# Substitutions in a minibinder against a cytochrome P460 domain-containing protein

The target is a cytochrome P460 domain-containing protein from Hyphomicrobiales.

Target sequence: MAKSYTGGKHWAATRWKGFTQVTTQPYVSATHGGRQVQNLVNKIGLNAYKKFDDIKAVPVGSTMAKPSFTVGKDGEAKLGPLFIMEKMTKGFNADTSNWRYAAILPGGNTMGVTKATNSAGVAFCHECHVSGEDNDFLLLAPEEYRVK

Starting binder sequence: QSLFDRFEQFIMLMEMMAEMEEFSAKGLKLSPDQAEEFRRLLKEFRKSGFFDPEFLDEIEELFNKLVN

The predicted pose of the binder on its target:
Amino acid sequence: MAKSYTGGKHWAATRWKGFTQVTTQPYVSATHGGRQVQNLVNKIGLNAYKKFDDIKAVPVGSTMAKPSFTVGKDGEAKLGPLFIMEKMTKGFNADTSNWRYAAILPGGNTMGVTKATNSAGVAFCHECHVSGEDNDFLLLAPEEYRVK
Amino acid sequence: QSLFDRFEQFIMLMEMMAEMEEFSAKGLKLSPDQAEEFRRLLKEFRKSGFFDPEFLDEIEELFNKLVN
Repeated sequence: MAKSYTGGKHWAATRWKGFTQVTTQPYVSATHGGRQVQNLVNKIGLNAYKKFDDIKAVPVGSTMAKPSFTVGKDGEAKLGPLFIMEKMTKGFNADTSNWRYAAILPGGNTMGVTKATNSAGVAFCHECHVSGEDNDFLLLAPEEYRVK
Repeated sequence: QSLFDRFEQFIMLMEMMAEMEEFSAKGLKLSPDQAEEFRRLLKEFRKSGFFDPEFLDEIEELFNKLVN
């Protein structure tokens, strides 16, 4: 297995595997290019996130990691971007409701970070997540794949 | 320009960058056909306006190191 994402300098790239997985198995996400994804949440966000459809707000510092991959015809997985959402303090960026989005490549290079590297390239992430505004901008796995 | 189009451009750039990472790690150079395709993609990415120009400049510098 490659040393996924950990070649980079993004803080979550070296820590996300220690987050709590909140999905029971990978599932296909139509909104992430039909890739298979898992959902993980750091300790700060975990209790709030497990309200799932009843999430009102997660604490500042809550961080969600969504590793992605595709499966070839031979059954071999090919890693895709690691998608990150981090709840920042009030005042960080009103345009994203103070969410910091990031995308990190399997080799560790940063594809984009809100208000940092290639911020324009990840701006669209929030435009989709605004549909989850009543759930603190979090788009959840289908209920059948959620941990209990 | 839909969110779907922006996401498709994002994925295309991600795949290009991932391939460049692999070639660089292996000390390989792009074939002439790959290089021409990557030049075409870079032109499209710039025209799209979806990405920071300074970021695309950095990507192009990396690309140039993989061309003979």

All structures and binding effects described here are predicted by computation, and none has been measured.

## S24E

S24E leaves the modelled interaction essentially unchanged from the reference, the best design so far, which at this point is the starting binder. Position 24 lies in binder helix 1, and neither serine nor glutamate makes steady contact with the target. The substitution is not kept.

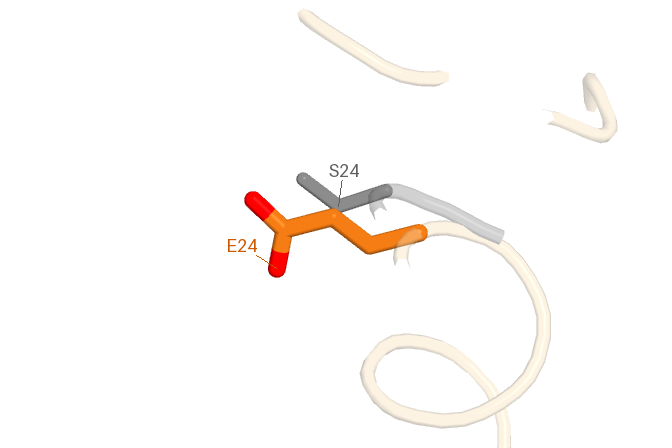
S24E is shown with the old side chain gray and the new one orange; target residues, blue in the close-ups, are too distant to be drawn here. The close-ups each come from a single predicted structure, whose polar contacts are dashed; the text goes by what most predictions agree on, which may be fewer bonds.

## F55K

With F55K, in helix 3, the modelled interaction stays about the same. The phenylalanine packs against target M111, T117 and N118. Lysine retains M111 and N118 and adds hydrogen bonds to target N109 and the T110 backbone, while binder E21 loses a hydrogen bond to N109. Its long aliphatic stem and polar tip may compensate for the missing ring. The reference keeps F55.

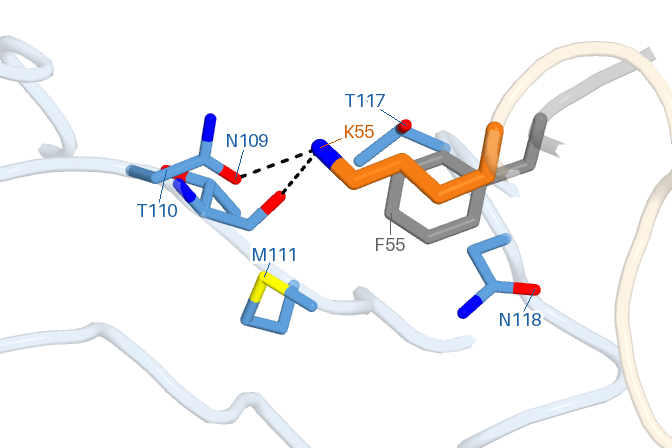
F55K with target N109, T110, M111, T117 and N118.

## F51K

F51K makes the modelled interaction much weaker and is discarded. In the reference, this loop phenylalanine rests against target G121, where the absence of a side chain lets a flat ring approach the backbone. The mutant cannot be placed reliably on the target, so any cost of bringing a charge here is an inference.

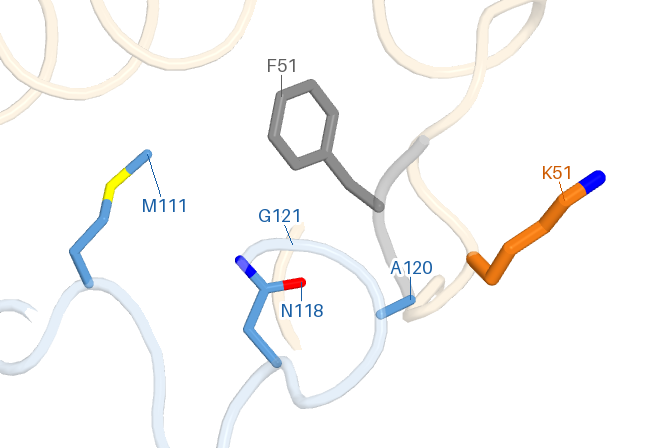
F51K, overlaid on the reference pose, with target M111, N118, A120 and G121.

## R6Y and L13F

The modelled interaction gets much weaker when R6Y and L13F are combined in helix 1. Binder R6 normally lies against target F124 and forms a salt bridge with E127, while binder L13 touches target M111. Tyrosine cannot form that bridge, and phenylalanine may crowd M111, but the mutant's pose is too uncertain to tell. Neither substitution is kept.

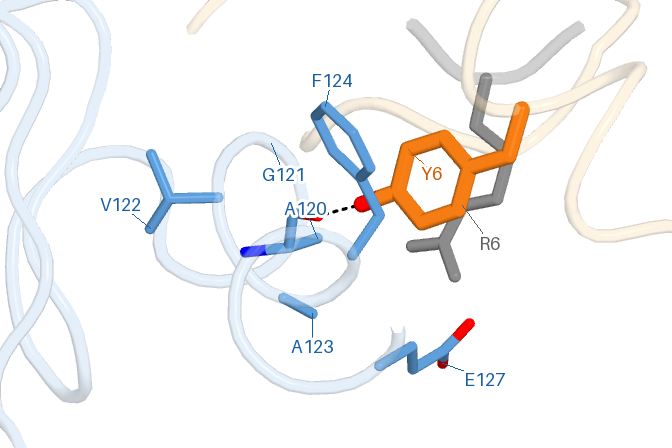
R6Y beside target A120 through F124 and E127.

## F7M

F7M strengthens the modelled interaction. The helix 1 phenylalanine contacts target H32, G33 and F124, whereas methionine keeps F124 and reaches T31. Nearby, binder M14 trades target L105 for R35, binder F10 loses target A103, and binder E22 gains a salt bridge with target K78. A flexible hydrophobic chain may let the helix settle more comfortably. This mutant becomes the reference.

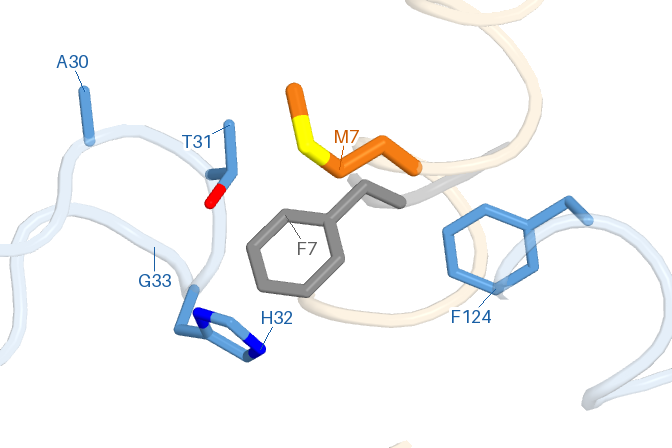
F7M with target A30 through G33 and F124.

## L3F and R6A

Together, L3F and R6A weaken the modelled interaction. Near the start of helix 1, leucine packs against target F124, E127 and C128, and its replacement no longer reaches E127. Alanine still touches F124 but gives up the arginine's salt bridge. Losing hold of E127 is a plausible cause, though the substitutions' effects cannot be separated. Both are dropped.

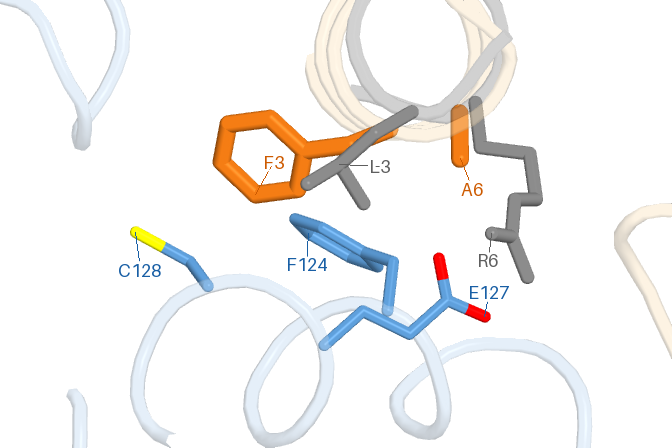
L3F and R6A with target F124, E127 and C128.

## F10L and E15F

The helix 1 pair F10L and E15F gives a much weaker modelled interaction and is set aside. Binder F10 covers a hydrophobic patch formed by target F83, M111 and F124, while E15 only grazes target R35 in this reference. Leucine may underfill the patch, and phenylalanine removes a favorable charge near R35. Without a dependable pose, neither explanation can be confirmed.

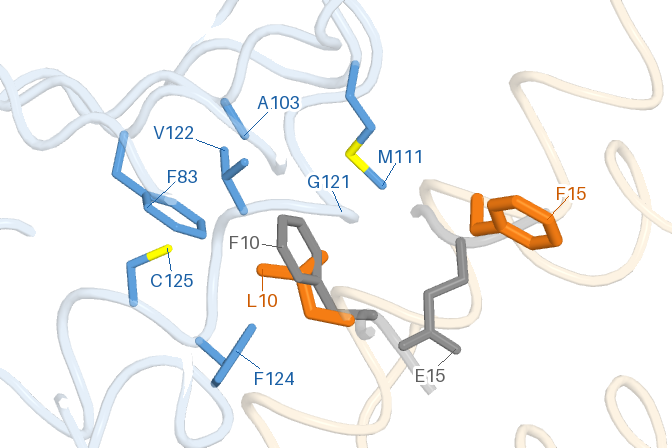
F10L and E15F with target residues including F83, A103, M111 and F124.

## E21F and F55L

Combining E21F with F55L weakens the modelled interaction sharply, and no reliable complex emerges. In helix 1 of the reference, E21 packs against target L105, G107 and N109 and hydrogen bonds to the G107 and N109 backbones and the N109 side chain. A phenyl ring cannot make those bonds. Leucine also changes what position 55 presents to target M111, T117 and N118, so either substitution could contribute. The reference stands.

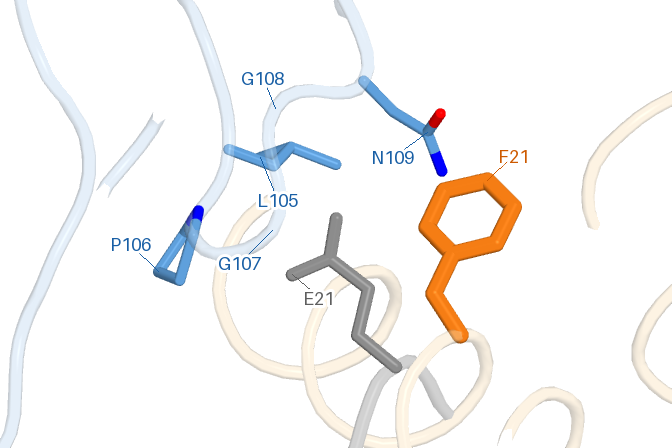
E21F beside the target loop from L105 to N109.

## F55H

For F55H, the modelled interaction is much weaker, and the mutant is rejected. Its pose is uncertain, so the fate of the contacts with target M111, T117 and N118 is unknown. Lysine was tolerated here in the starting binder, which argues against polarity alone as the cause. Histidine may offer neither the hydrophobic face of phenylalanine nor the reach of lysine.

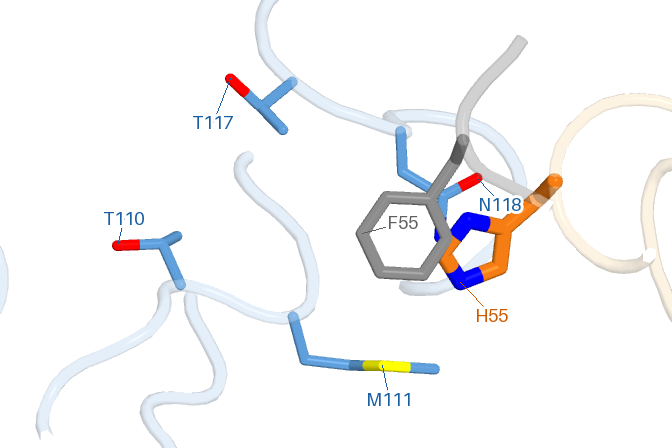
F55H with target T110, M111, T117 and N118.

## D52E

D52E, in the binder loop, also makes the modelled interaction much weaker. Aspartate packs against target N118, hydrogen bonds to it through the binder backbone, and bonds to the target S119 backbone. Glutamate keeps these contacts and adds bonds to the N118 and A120 backbones, while binder M7 loses target T31. The contacts do not explain so large a drop, although the longer side chain might strain the loop. D52 stays.

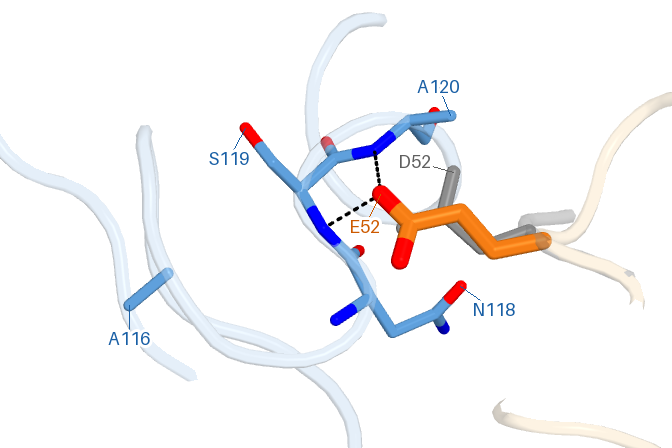
D52E with target A116, N118, S119 and A120.

## F51L

The modelled interaction becomes much weaker with F51L, which has no dependable pose and is not adopted. Leucine is hydrophobic but presents a branched surface where phenylalanine meets target G121. Taken with F51K, this suggests that the ring's size or flatness matters, whether at the interface or in shaping the binder loop.

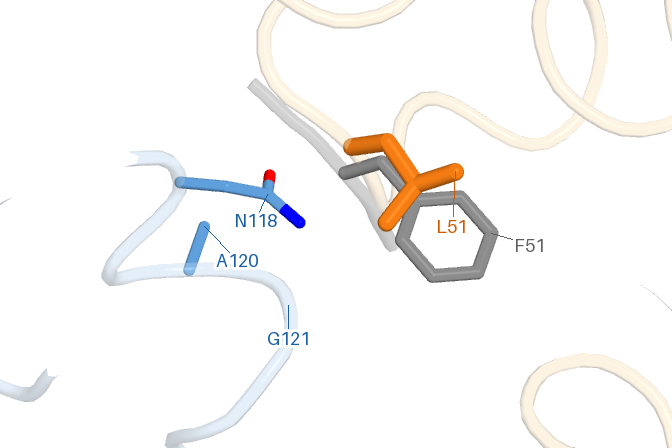
F51L with target N118, A120 and G121.

## E21G

E21G greatly weakens the modelled interaction. Glycine makes no steady target contact, so the packing and hydrogen bonds along the target's L105–N109 loop disappear. Binder M7, M14 and M17 also lose contacts, and gains at binder F10, M14 and D52 evidently do not compensate. Removing the polar anchor is the likely cause, perhaps compounded by glycine's poor helix propensity. E21 is retained.

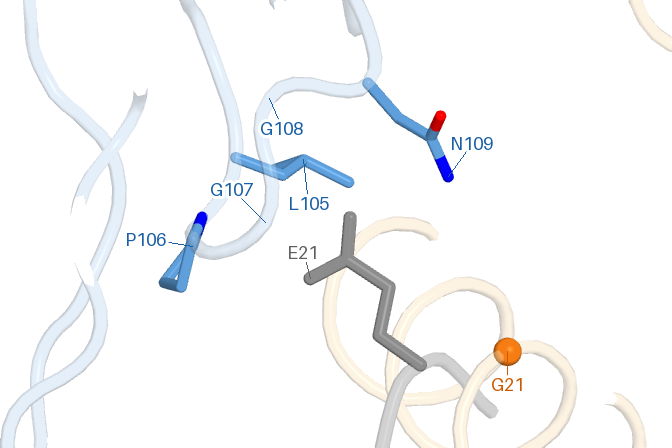
E21G beside target L105 through N109.

## I11F and M14V

With I11F and M14V in helix 1, the modelled interaction gets much stronger. Isoleucine only brushes target G33, whereas phenylalanine packs against H32, G33, R35 and F83. Valine keeps the methionine's contacts with target P81 and M111 and exchanges R35 for L105, and binder M17 gains target N109. The smaller residue may make room for the ring one turn away, but neither substitution is tested alone. Both enter the reference.

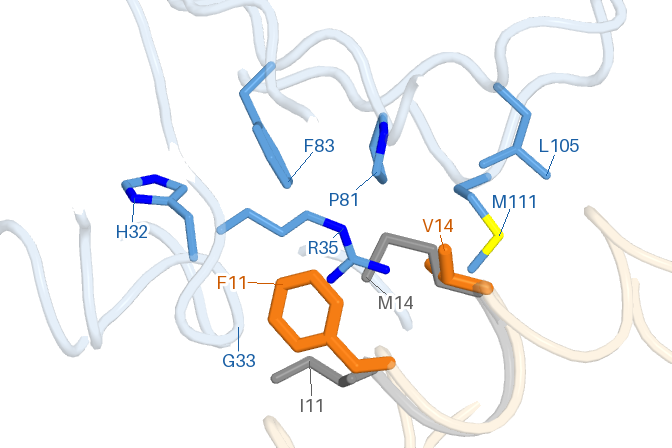
I11F and M14V with target H32, G33, R35, P81, F83, L105 and M111.

## F11Q and E21I

A weaker modelled interaction follows F11Q and E21I. Glutamine touches target G33 and hydrogen bonds to R35 but loses the ring's packing against H32 and F83. Isoleucine retains only packing against target N109, with none of the glutamate's hydrogen bonds. Binder M17 and E22 lose contacts too. Mismatched chemistry at either site could be responsible, and the mutant is discarded.

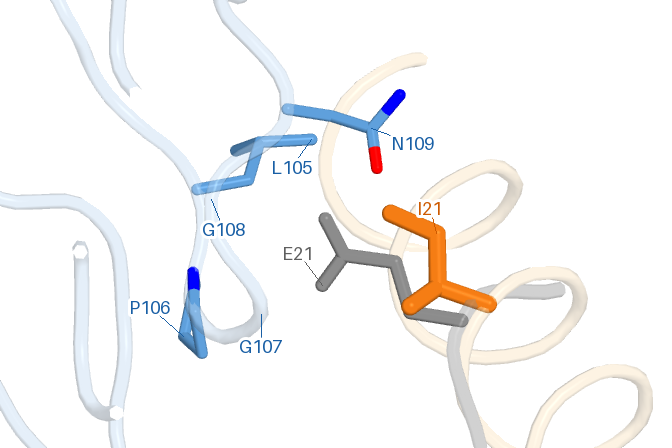
E21I beside target L105 through N109.

## E58K

E58K, in helix 3, has no appreciable effect on the modelled interaction. Glutamate has no steady target partner, and lysine brings a like charge near target K9, while binder F10 loses target F83. Any repulsion appears mild at this peripheral site. The reference is unchanged.

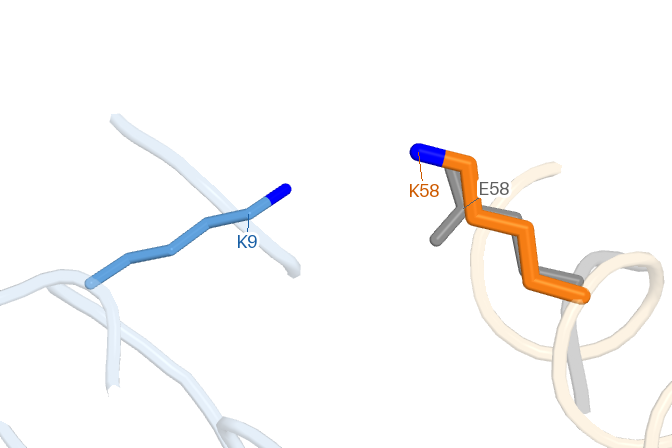
E58K with target K9.

## V14K and E15N

V14K with E15N leaves the modelled interaction much weaker. Lysine preserves the valine's packing against target P81, L105 and M111 but places a positive charge near R35. Asparagine loses the salt bridge that E15 makes with R35 in this reference, and binder E21 loses part of its hold on the target loop. Both substitutions probably worsen the electrostatics around R35, and neither is kept.

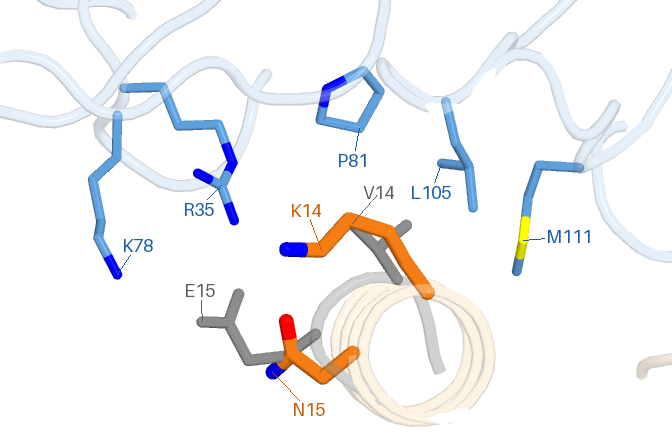
V14K and E15N with target R35, K78, P81, L105 and M111.

## E21F

On its own, E21F weakens the modelled interaction and is not retained. The ring packs against target L105 and N109 but loses G107 and the glutamate's hydrogen bonds, and binder E22 loses its salt bridge with target K78. Hydrophobic contact seems an incomplete replacement for polar bonding here. The drop is smaller than with F55L included, but the reference differs too.

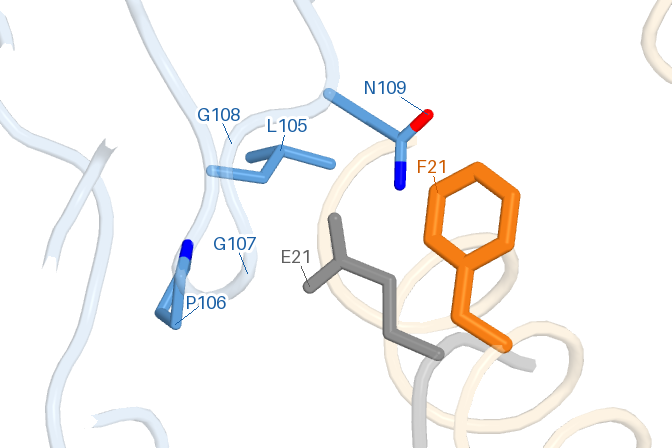
E21F with target L105, P106, G107, G108 and N109.

## A18L

The modelled interaction gets stronger with A18L. Alanine at this helix 1 position scarcely reaches target L105, whereas leucine packs against both L105 and P106. The added hydrophobic contact probably outweighs the loss of packing between binder F10 and target F83. This mutant becomes the reference.

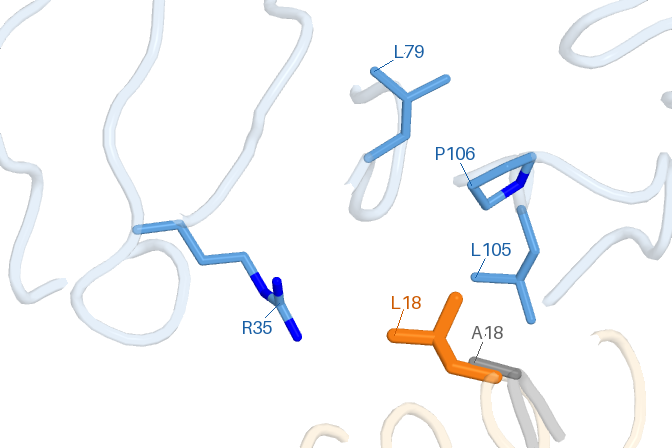
A18L with target R35, L79, L105 and P106.

## E21Y

E21Y yields a weaker modelled interaction and is dropped. Tyrosine packs only against target N109, and its hydroxyl restores none of the glutamate's hydrogen bonds. Binder M17 also loses N109, although binder F10 and V14 gain packing. As with the other replacements at position 21, the result suggests that this target loop prefers the carboxylate.

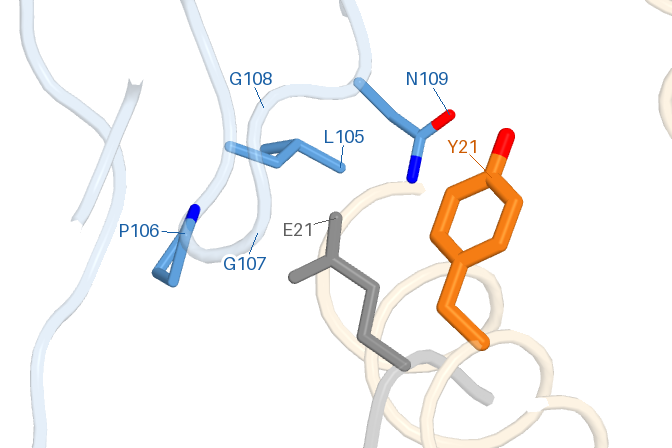
E21Y beside target L105 through N109.

## The best design

The best design carries F7M, I11F, M14V and A18L. Its modelled interaction is much stronger than that of the starting binder, and its interface is predicted with confidence.

Final binder sequence: QSLFDRMEQFFMLVEMMLEMEEFSAKGLKLSPDQAEEFRRLLKEFRKSGFFDPEFLDEIEELFNKLVN

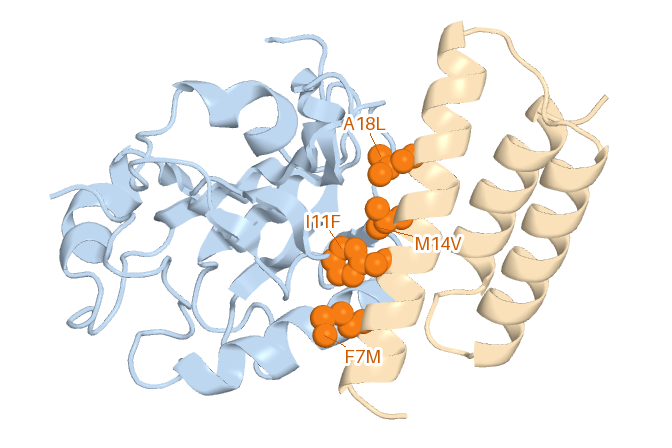
The final complex, with the target pale blue, the binder pale orange and the side chains that differ from the start as orange spheres.

## What the predictions favor

The predictions favor a hydrophobic face on binder helix 1. L3, flexible M7 and aromatic F10 gather around target F124, and F10, L13, V14 and M17 cover target M111. Aromatic F11, paired with compact V14, fits against target H32, G33 and F83, while leucine at 18 reaches target L105 and P106.

Polar contacts flank this face. Binder E21 hydrogen bonds to target G107 and N109, and every replacement tried alone weakens the modelled interaction. Binder R6 and E15 form salt bridges with target E127 and R35, respectively, though they were changed only alongside other residues.

In the binder loop, the predictions favor phenylalanine at 51 against target G121 and the short aspartate at 52 against N118 and S119. Position 55 accepts phenylalanine or, in the starting binder, lysine, while the substitutions at 24 and 58 make little difference. The changes to avoid are histidine at 55, leucine or lysine at 51, glutamate at 52, loss of the carboxylate at 21 and, probably, added positive charge near target R35.